Student: The target is a bacterial DUF4440 domain-containing protein: MKYLLTIVMLSCLHVAVAQTKDEAAVGRAVESLRKAMIAADKAELSRLTAEKLSYGHSSGKVEDKAAFIQSLVSGQSDFVTIDLTDQTIAVTGGTAIVRHTLSAKSNDGGKPGTVHLHIMLAWSKEGGQWKLAGRQAVKIPQQ

The starting antibody Fv, numbered sequentially along each chain, is: VH: QVQLQHSGGGLEQPGGSLRISCAASGFTVREHWMSWVRQAPGKGLQWVSTIHKGEGGTHYADSVRGRFTVSRDTSKNMVYLQMNSLRVEDTALYYCVKNFASPDFWGQGTLVTVSS VL: DIQMTQSPATLSVSPGETVTLSCRASQSISEYLAWYRHKAGQAPMILVSGASTRASGAPARFSGSGYGTEFTLTITSLQSEDFAVYYCLQYNNIRRTFGQGTKVEVK

The predicted pose of the binder on its target:
Amino acid sequence: MKYLLTIVMLSCLHVAVAQTKDEAAVGRAVESLRKAMIAADKAELSRLTAEKLSYGHSSGKVEDKAAFIQSLVSGQSDFVTIDLTDQTIAVTGGTAIVRHTLSAKSNDGGKPGTVHLHIMLAWSKEGGQWKLAGRQAVKIPQQ
Amino acid sequence: QVQLQHSGGGLEQPGGSLRISCAASGFTVREHWMSWVRQAPGKGLQWVSTIHKGEGGTHYADSVRGRFTVSRDTSKNMVYLQMNSLRVEDTALYYCVKNFASPDFWGQGTLVTVSS
Amino acid sequence: DIQMTQSPATLSVSPGETVTLSCRASQSISEYLAWYRHKAGQAPMILVSGASTRASGAPARFSGSGYGTEFTLTITSLQSEDFAVYYCLQYNNIRRTFGQGTKVEVK
Repeated sequence: MKYLLTIVMLSCLHVAVAQTKDEAAVGRAVESLRKAMIAADKAELSRLTAEKLSYGHSSGKVEDKAAFIQSLVSGQSDFVTIDLTDQTIAVTGGTAIVRHTLSAKSNDGGKPGTVHLHIMLAWSKEGGQWKLAGRQAVKIPQQ
Repeated sequence: QVQLQHSGGGLEQPGGSLRISCAASGFTVREHWMSWVRQAPGKGLQWVSTIHKGEGGTHYADSVRGRFTVSRDTSKNMVYLQMNSLRVEDTALYYCVKNFASPDFWGQGTLVTVSS
Repeated sequence: DIQMTQSPATLSVSPGETVTLSCRASQSISEYLAWYRHKAGQAPMILVSGASTRASGAPARFSGSGYGTEFTLTITSLQSEDFAVYYCLQYNNIRRTFGQGTKVEVK
């Protein structure tokens, strides 16, 4: 009985530590993505995204991985700053759901603007690395 | 203090090549849209090319596409325009422009003359 | 490419007058229109962006208006430095195009 309780408690501790490690890793991947989008860094954008990425805009437009990367690299999409607030991370196995509010200064096609969105990110763990599998943005209702 | 210092202008023959340069200070060129705009003698302003920040996606006016290449050297904080297969109509004062229209800063220009 | 047409080509006026310059786009550019003043021997100076927003450092006598395809720049009480060439620029897309220019000269 004492050894069974010790094994159960050690197993629960290992699970809790693994979830905390995965949450921290997803948080770092989100921050890397934020920086790569601002920098229009093709190599980092490619490293952080799954091959079958589905990237949804608040307009309803959906881009695959190649279109998403090309839009940023060409400057058709251009983030000058990105501020992420109210972030939550929920990890279940090899999947993570991240939600946050995005506030940004944009310069799409050289046209200055501002963006305020609610974002959902879906991350998938592939070969020990967290890769963005899906993203959907919605406009924040104006009060 | 933002500054854009031009160099590399001069006289060339039709069919020749020339590289013009723009040295930036007070900001990092990799973090901004950088553009070239020209004015031929007695003519108006014409956009020539743009390089986007980061990996540097490039864009060109049709009149120069395939002949001109915009690039930069981030270690030297410089922007270049490589002009190949030069034509007489490429004769102009060439301006280097930071950001362009969203607030912008213009260099003083460098003269390129193409004549036989 | 989007064609930008300015009128008039030349405007002969006296100092202190109020003038209006016109710019027409071949297709809608929304508000993505800038105005520049270009004096010989100097780099162009932005006066207005977003069709109606006066640029930082531009004198208060400059005002812009318009949306879509029709745009105007108004210069109240012309000063000696305003005798120059004026350009409109569309920046609705990355492939920017200028108008042909309006020369404002002393009568």

All structures and binding effects here are computed, and only experiments could confirm them.

The first candidate combines light-chain mutations L:N93V and L:R96H in CDR-L3. L:Asn93 grazes target Gly109, while L:Arg96 hydrogen-bonds to the Gly109 and Gly110 backbones. Is binding lower or higher?

Tutor: Neither; it is predicted to be essentially the same, so the template stays. Valine makes no steady contact and histidine only brushes Gly109, which suggests those hydrogen bonds are dispensable.

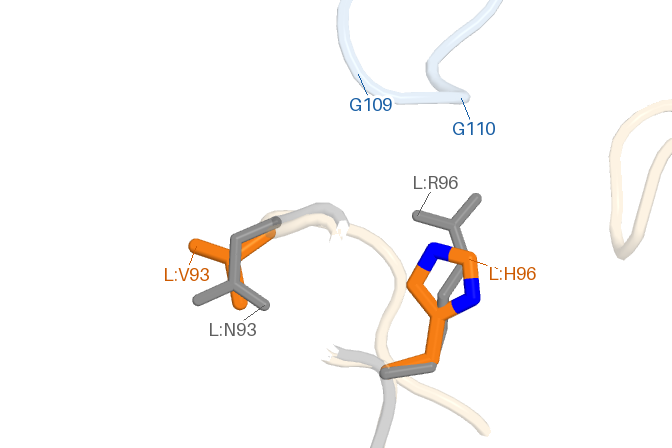
L:R96H and L:N93V near Gly109 and Gly110, with old side chains gray, new ones orange and target residues blue. Throughout, dashed lines are the polar contacts of just the one model drawn; only those that persist from model to model count as bonds in the text.

Student: Heavy-chain H:Trp33, in CDR-H1, lies against target Gly75 and Gly109 and hydrogen-bonds to Asp78. L:Tyr32, in CDR-L1, rests on Lys111. Do H:W33L and L:Y32A together weaken binding?

Tutor: Yes, predicted binding falls sharply, with no reliable bound arrangement. Removing two aromatic rings probably costs packing, though this pair cannot apportion the blame.

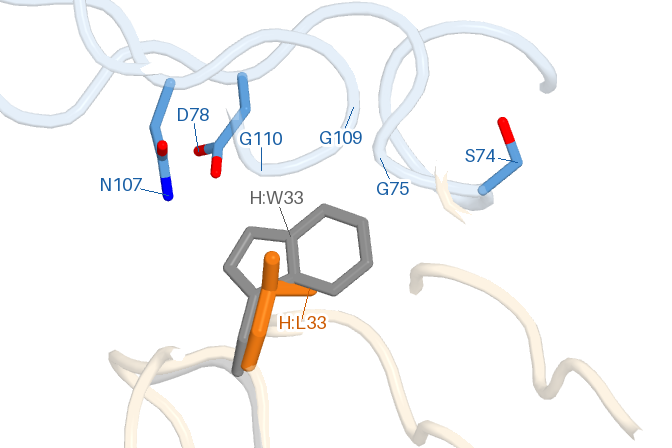
H:W33L laid onto the template's pose, near Gly75, Asp78 and Gly109.

Student: H:Glu55, in CDR-H2, forms a backbone hydrogen bond with target Ala40 and touches Asp41 and Lys42. Does H:E55G improve binding?

Tutor: Yes, it is predicted to, and this becomes the template. Glycine makes no lasting contact, but removing a negative charge beside Asp41 probably relieves repulsion. H:His52 also trades its hydrogen bond to the Leu72 backbone for bonds to the Val73 backbone and Asp78.

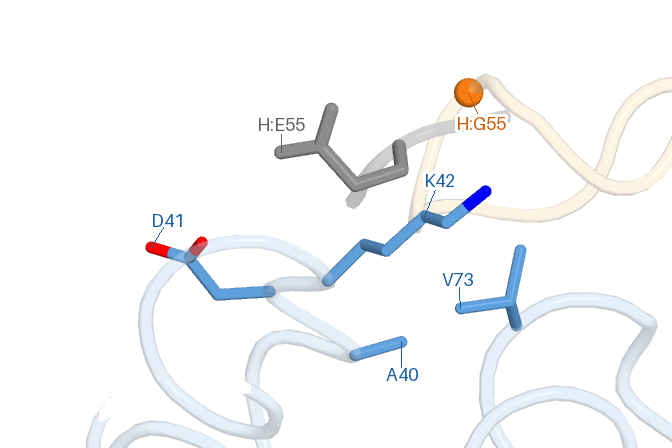
H:E55G beside Ala40, Asp41 and Lys42.

Student: Neighbouring H:Gly54 skims target Ala39 and Ala40. Which binds more tightly, H:G54A or the template?

Tutor: Neither; they look equivalent in the predictions, so glycine stays. Alanine settles against Ala40 and H:Trp33 gains packing on Asp78, apparently too little to matter.

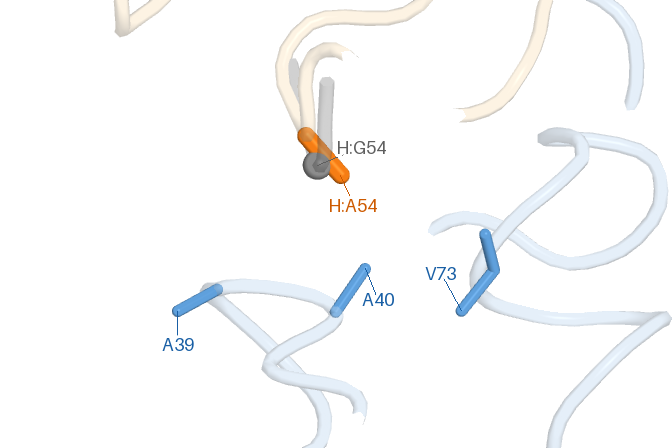
H:G54A near Ala39 and Ala40.

Student: H:Gly57, in CDR-H2, makes a backbone-to-backbone hydrogen bond with target Val73, and H:Ser102, in CDR-H3, touches Pro112. Is binding lower or higher after H:G57D with H:S102A?

Tutor: Much lower, by prediction, and no dependable complex emerges. Aspartate may crowd the close backbone approach, but either mutation could contribute.

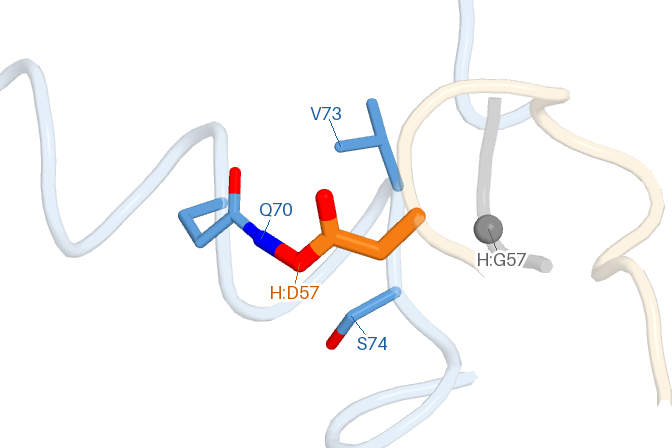
H:G57D near Gln70, Val73 and Ser74.

Student: H:Lys53, in CDR-H2, forms a salt bridge with target Asp78 and hydrogen-bonds to the Ile38 and Phe79 backbones. Does H:K53R weaken binding?

Tutor: No, predicted binding strengthens, making this the template. Arginine keeps those interactions and adds packing against Asp78 and Val80. Its broad, flat guanidinium group probably fills the site better.

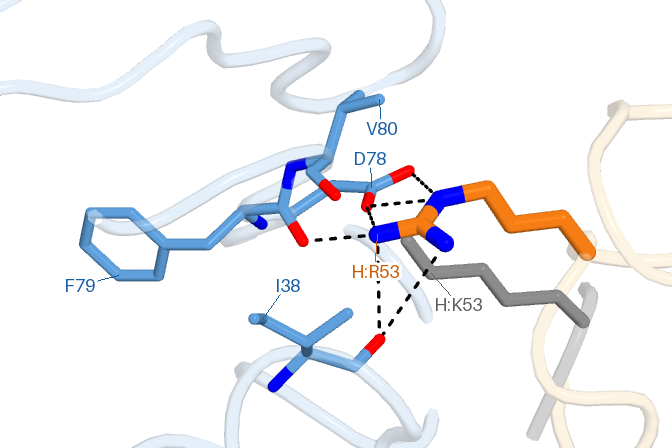
H:K53R among Ile38, Asp78, Phe79 and Val80.

Student: L:Tyr32 meets target Lys111, and L:Ile94, in CDR-L3, meets Gly109. Does L:Y32W with L:I94V improve binding?

Tutor: No, expected binding is worse, and the template stands. Both replacements keep those partners, so the contacts don't explain the loss.

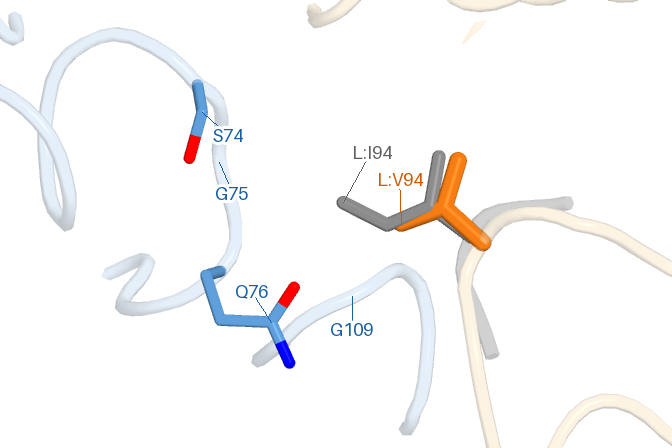
L:I94V near Gln76 and Gly109.

Student: Consider H:G57V alone, at the backbone link to target Val73. Does it or the template bind more tightly?

Tutor: The template, by a wide predicted margin; the variant cannot be placed convincingly. This isolates the position, where the loop probably needs glycine's small size or backbone freedom.

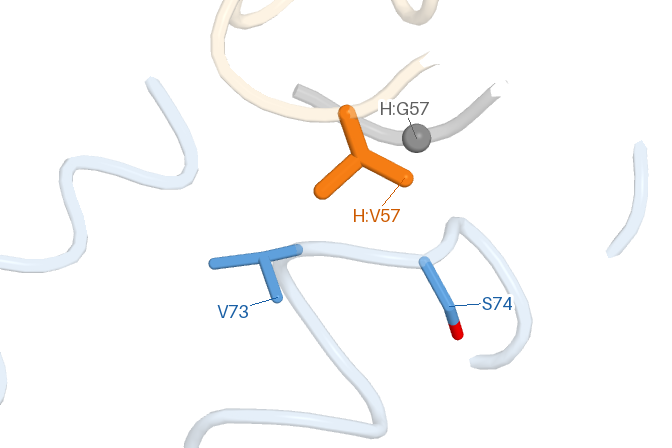
H:G57V beside Val73 and Ser74.

Student: In CDR-H2, H:His52 hydrogen-bonds to target Val73 and Asp78 and contacts Ser74 and Gly75, while H:Gly56 just reaches Val73. Is binding lower or higher after H:H52S with H:G56F?

Tutor: Higher in the prediction, and both enter the template. Serine only skims Val73 through Gly75, phenylalanine rests on Ala40, and H:Trp33 gains a hydrogen bond to the Asn107 backbone. New hydrophobic contact may outweigh the lost histidine bonds, but neither mutation can be credited alone.

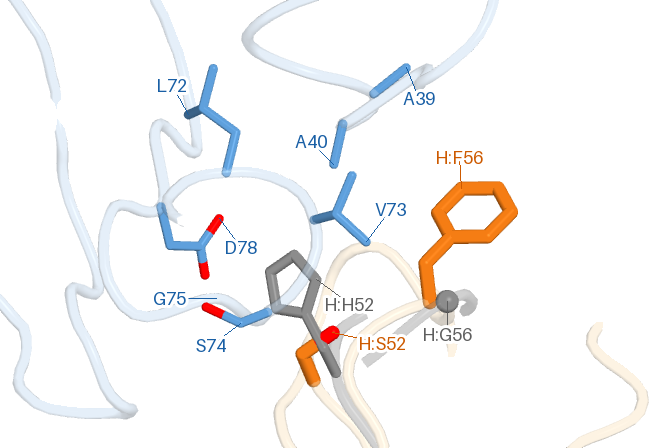
H:H52S and H:G56F near Ala40, Val73, Ser74, Gly75 and Asp78.

Student: H:Arg53 engages target Ile38, Asp78, Phe79 and Val80. Does reverting it with H:R53K now weaken binding?

Tutor: Yes, the computed loss is large. Lysine keeps the salt bridge and backbone bonds but loses Val80. H:Phe56 shifts from Ala40 to Lys42, and H:Trp33 loses Asn107 and Gly110. New hydrogen bonds from H:Arg30 to Ala39 and H:Ser52 to Val73 don't compensate. Arginine seems to help position its neighbours.

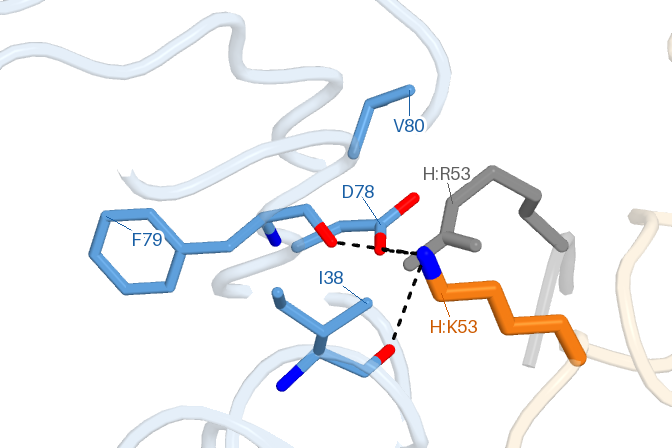
H:R53K among Ile38, Asp78, Phe79 and Val80.

Student: Does H:R53P, replacing that same arginine and its links to the target, improve binding?

Tutor: No, predicted binding is far worse. Proline touches only Asp78, and H:Phe56 leaves Ala40. With no charge or hydrogen-bond donor, proline cannot satisfy the carboxylate or backbone carbonyls.

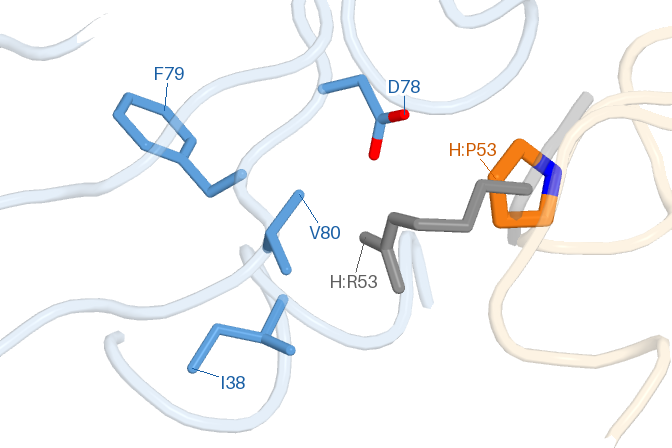
H:R53P near Ile38, Asp78, Phe79 and Val80.

Student: H:Trp33 now covers target Gly75, Gly109 and Gly110, and hydrogen-bonds to Asp78 and Asn107. Which binds more tightly, H:W33S or the template?

Tutor: The template is strongly favored in the prediction. Serine holds no stable contact, probably because it is too short to span the two target loops, whose glycines leave room for a broad ring.

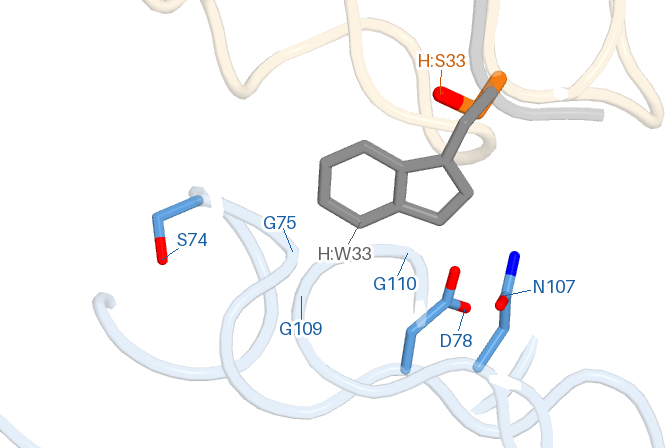
H:W33S near Gly75, Asp78, Asn107, Gly109 and Gly110.

Student: L:Ile94 sits against target Gln76 and Gly109. Is binding lower or higher after L:I94A?

Tutor: Predicted binding is far lower, without a trustworthy bound structure. A methyl group is probably too small to fill the space between those loops.

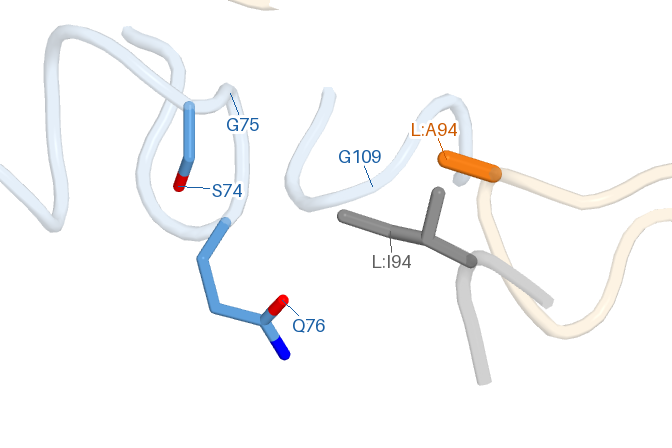
L:I94A near Gln76 and Gly109.

Student: Does H:R53K with H:G57A, changing the partners of target Asp78 and Val73, weaken binding?

Tutor: Yes, greatly, according to the prediction, and the binding position becomes uncertain. Lysine alone was already costly, so this says little about alanine.

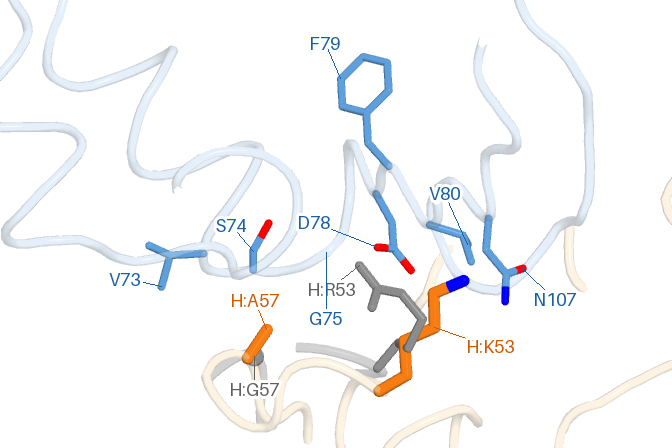
H:R53K and H:G57A laid onto the template's pose, near Val73, Asp78 and Val80.

Student: H:Ser102 rests on target Pro112. Does H:S102D improve binding?

Tutor: No, it is modelled as roughly neutral, so serine stays. Aspartate only grazes Pro112, suggesting that this contact contributes little.

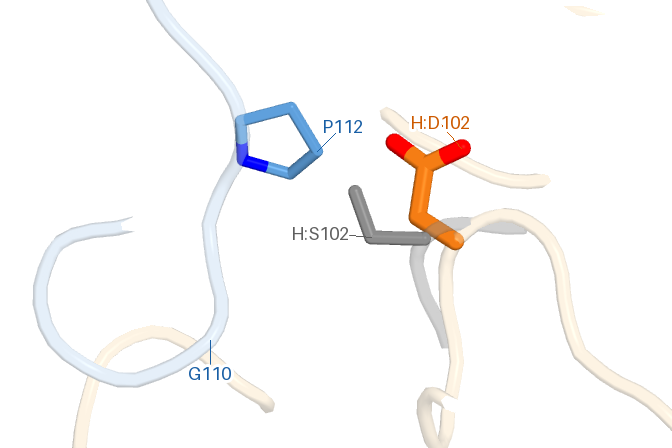
H:S102D near Gly110 and Pro112.

Student: L:Tyr32 lies along target Lys111. Which binds more tightly, L:Y32R or the template?

Tutor: The template, with much stronger predicted binding. Arginine still touches Lys111, but brings two positive charges together, and they probably repel.

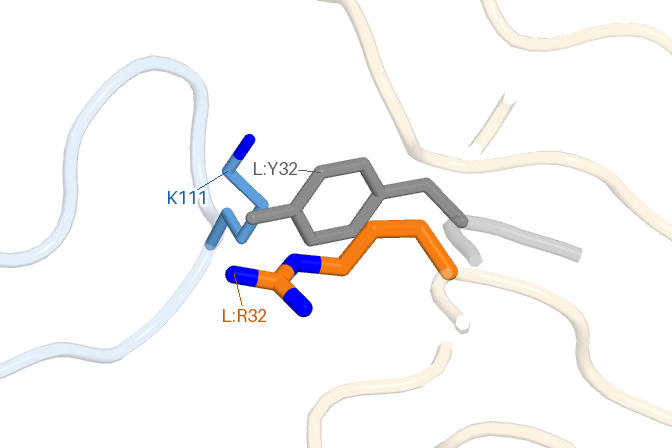
L:Y32R beside Lys111.

Student: Is binding lower or higher after L:I94F, replacing the isoleucine against target Gln76 and Gly109?

Tutor: Lower, as computed. Phenylalanine keeps both contacts and adds Gly75, but H:His59 loses its packing on Ser74. The ring may disturb the fit. Given the alanine result, this site seems to prefer intermediate bulk.

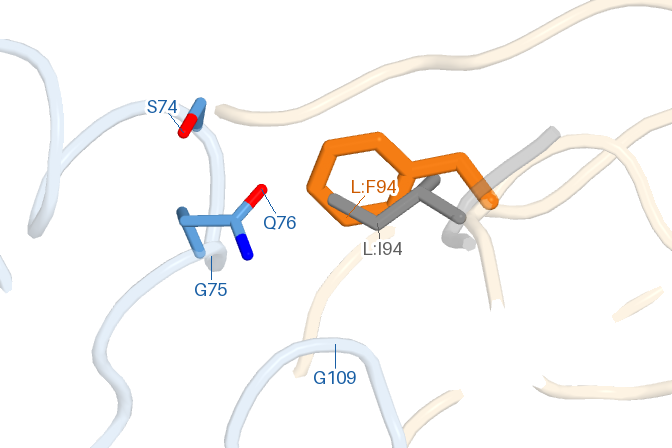
L:I94F near Ser74, Gly75, Gln76 and Gly109.

Student: Which design comes out best overall?

Tutor: The template carrying H:H52S, H:K53R, H:E55G and H:G56F, all in CDR-H2. It has a confidently modelled interface and far better predicted binding than the start: VH: QVQLQHSGGGLEQPGGSLRISCAASGFTVREHWMSWVRQAPGKGLQWVSTISRGGFGTHYADSVRGRFTVSRDTSKNMVYLQMNSLRVEDTALYYCVKNFASPDFWGQGTLVTVSS VL: DIQMTQSPATLSVSPGETVTLSCRASQSISEYLAWYRHKAGQAPMILVSGASTRASGAPARFSGSGYGTEFTLTITSLQSEDFAVYYCLQYNNIRRTFGQGTKVEVK

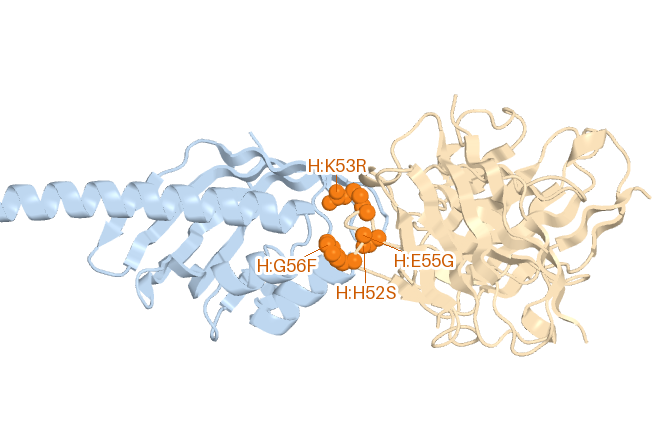
The final complex, with the target pale blue, the binder pale orange and side chains that differ from the start as orange spheres.

Student: What does this target want from a binder?

Tutor: The predictions favor H:Arg53, pairing with target Asp78 while reaching Ile38, Phe79 and Val80, and H:Trp33, spanning the Gly75 and Gly109 loops. They favor H:Gly57 for the backbone bond to Val73, a medium-sized hydrophobic residue like L:Ile94 against Gln76 and Gly109, and an uncharged ring like L:Tyr32 along Lys111. H:Ser52 and H:Phe56, the latter resting on Ala40, are supported only as a pair.

H:Gly54, H:Ser102, L:Asn93 and L:Arg96 appear more tolerant. The predictions argue against negative charge beside Asp41, positive charge beside Lys111, bulk at H:Gly57, shrinking H:Trp33 or H:Arg53, and making L:Ile94 much smaller or larger.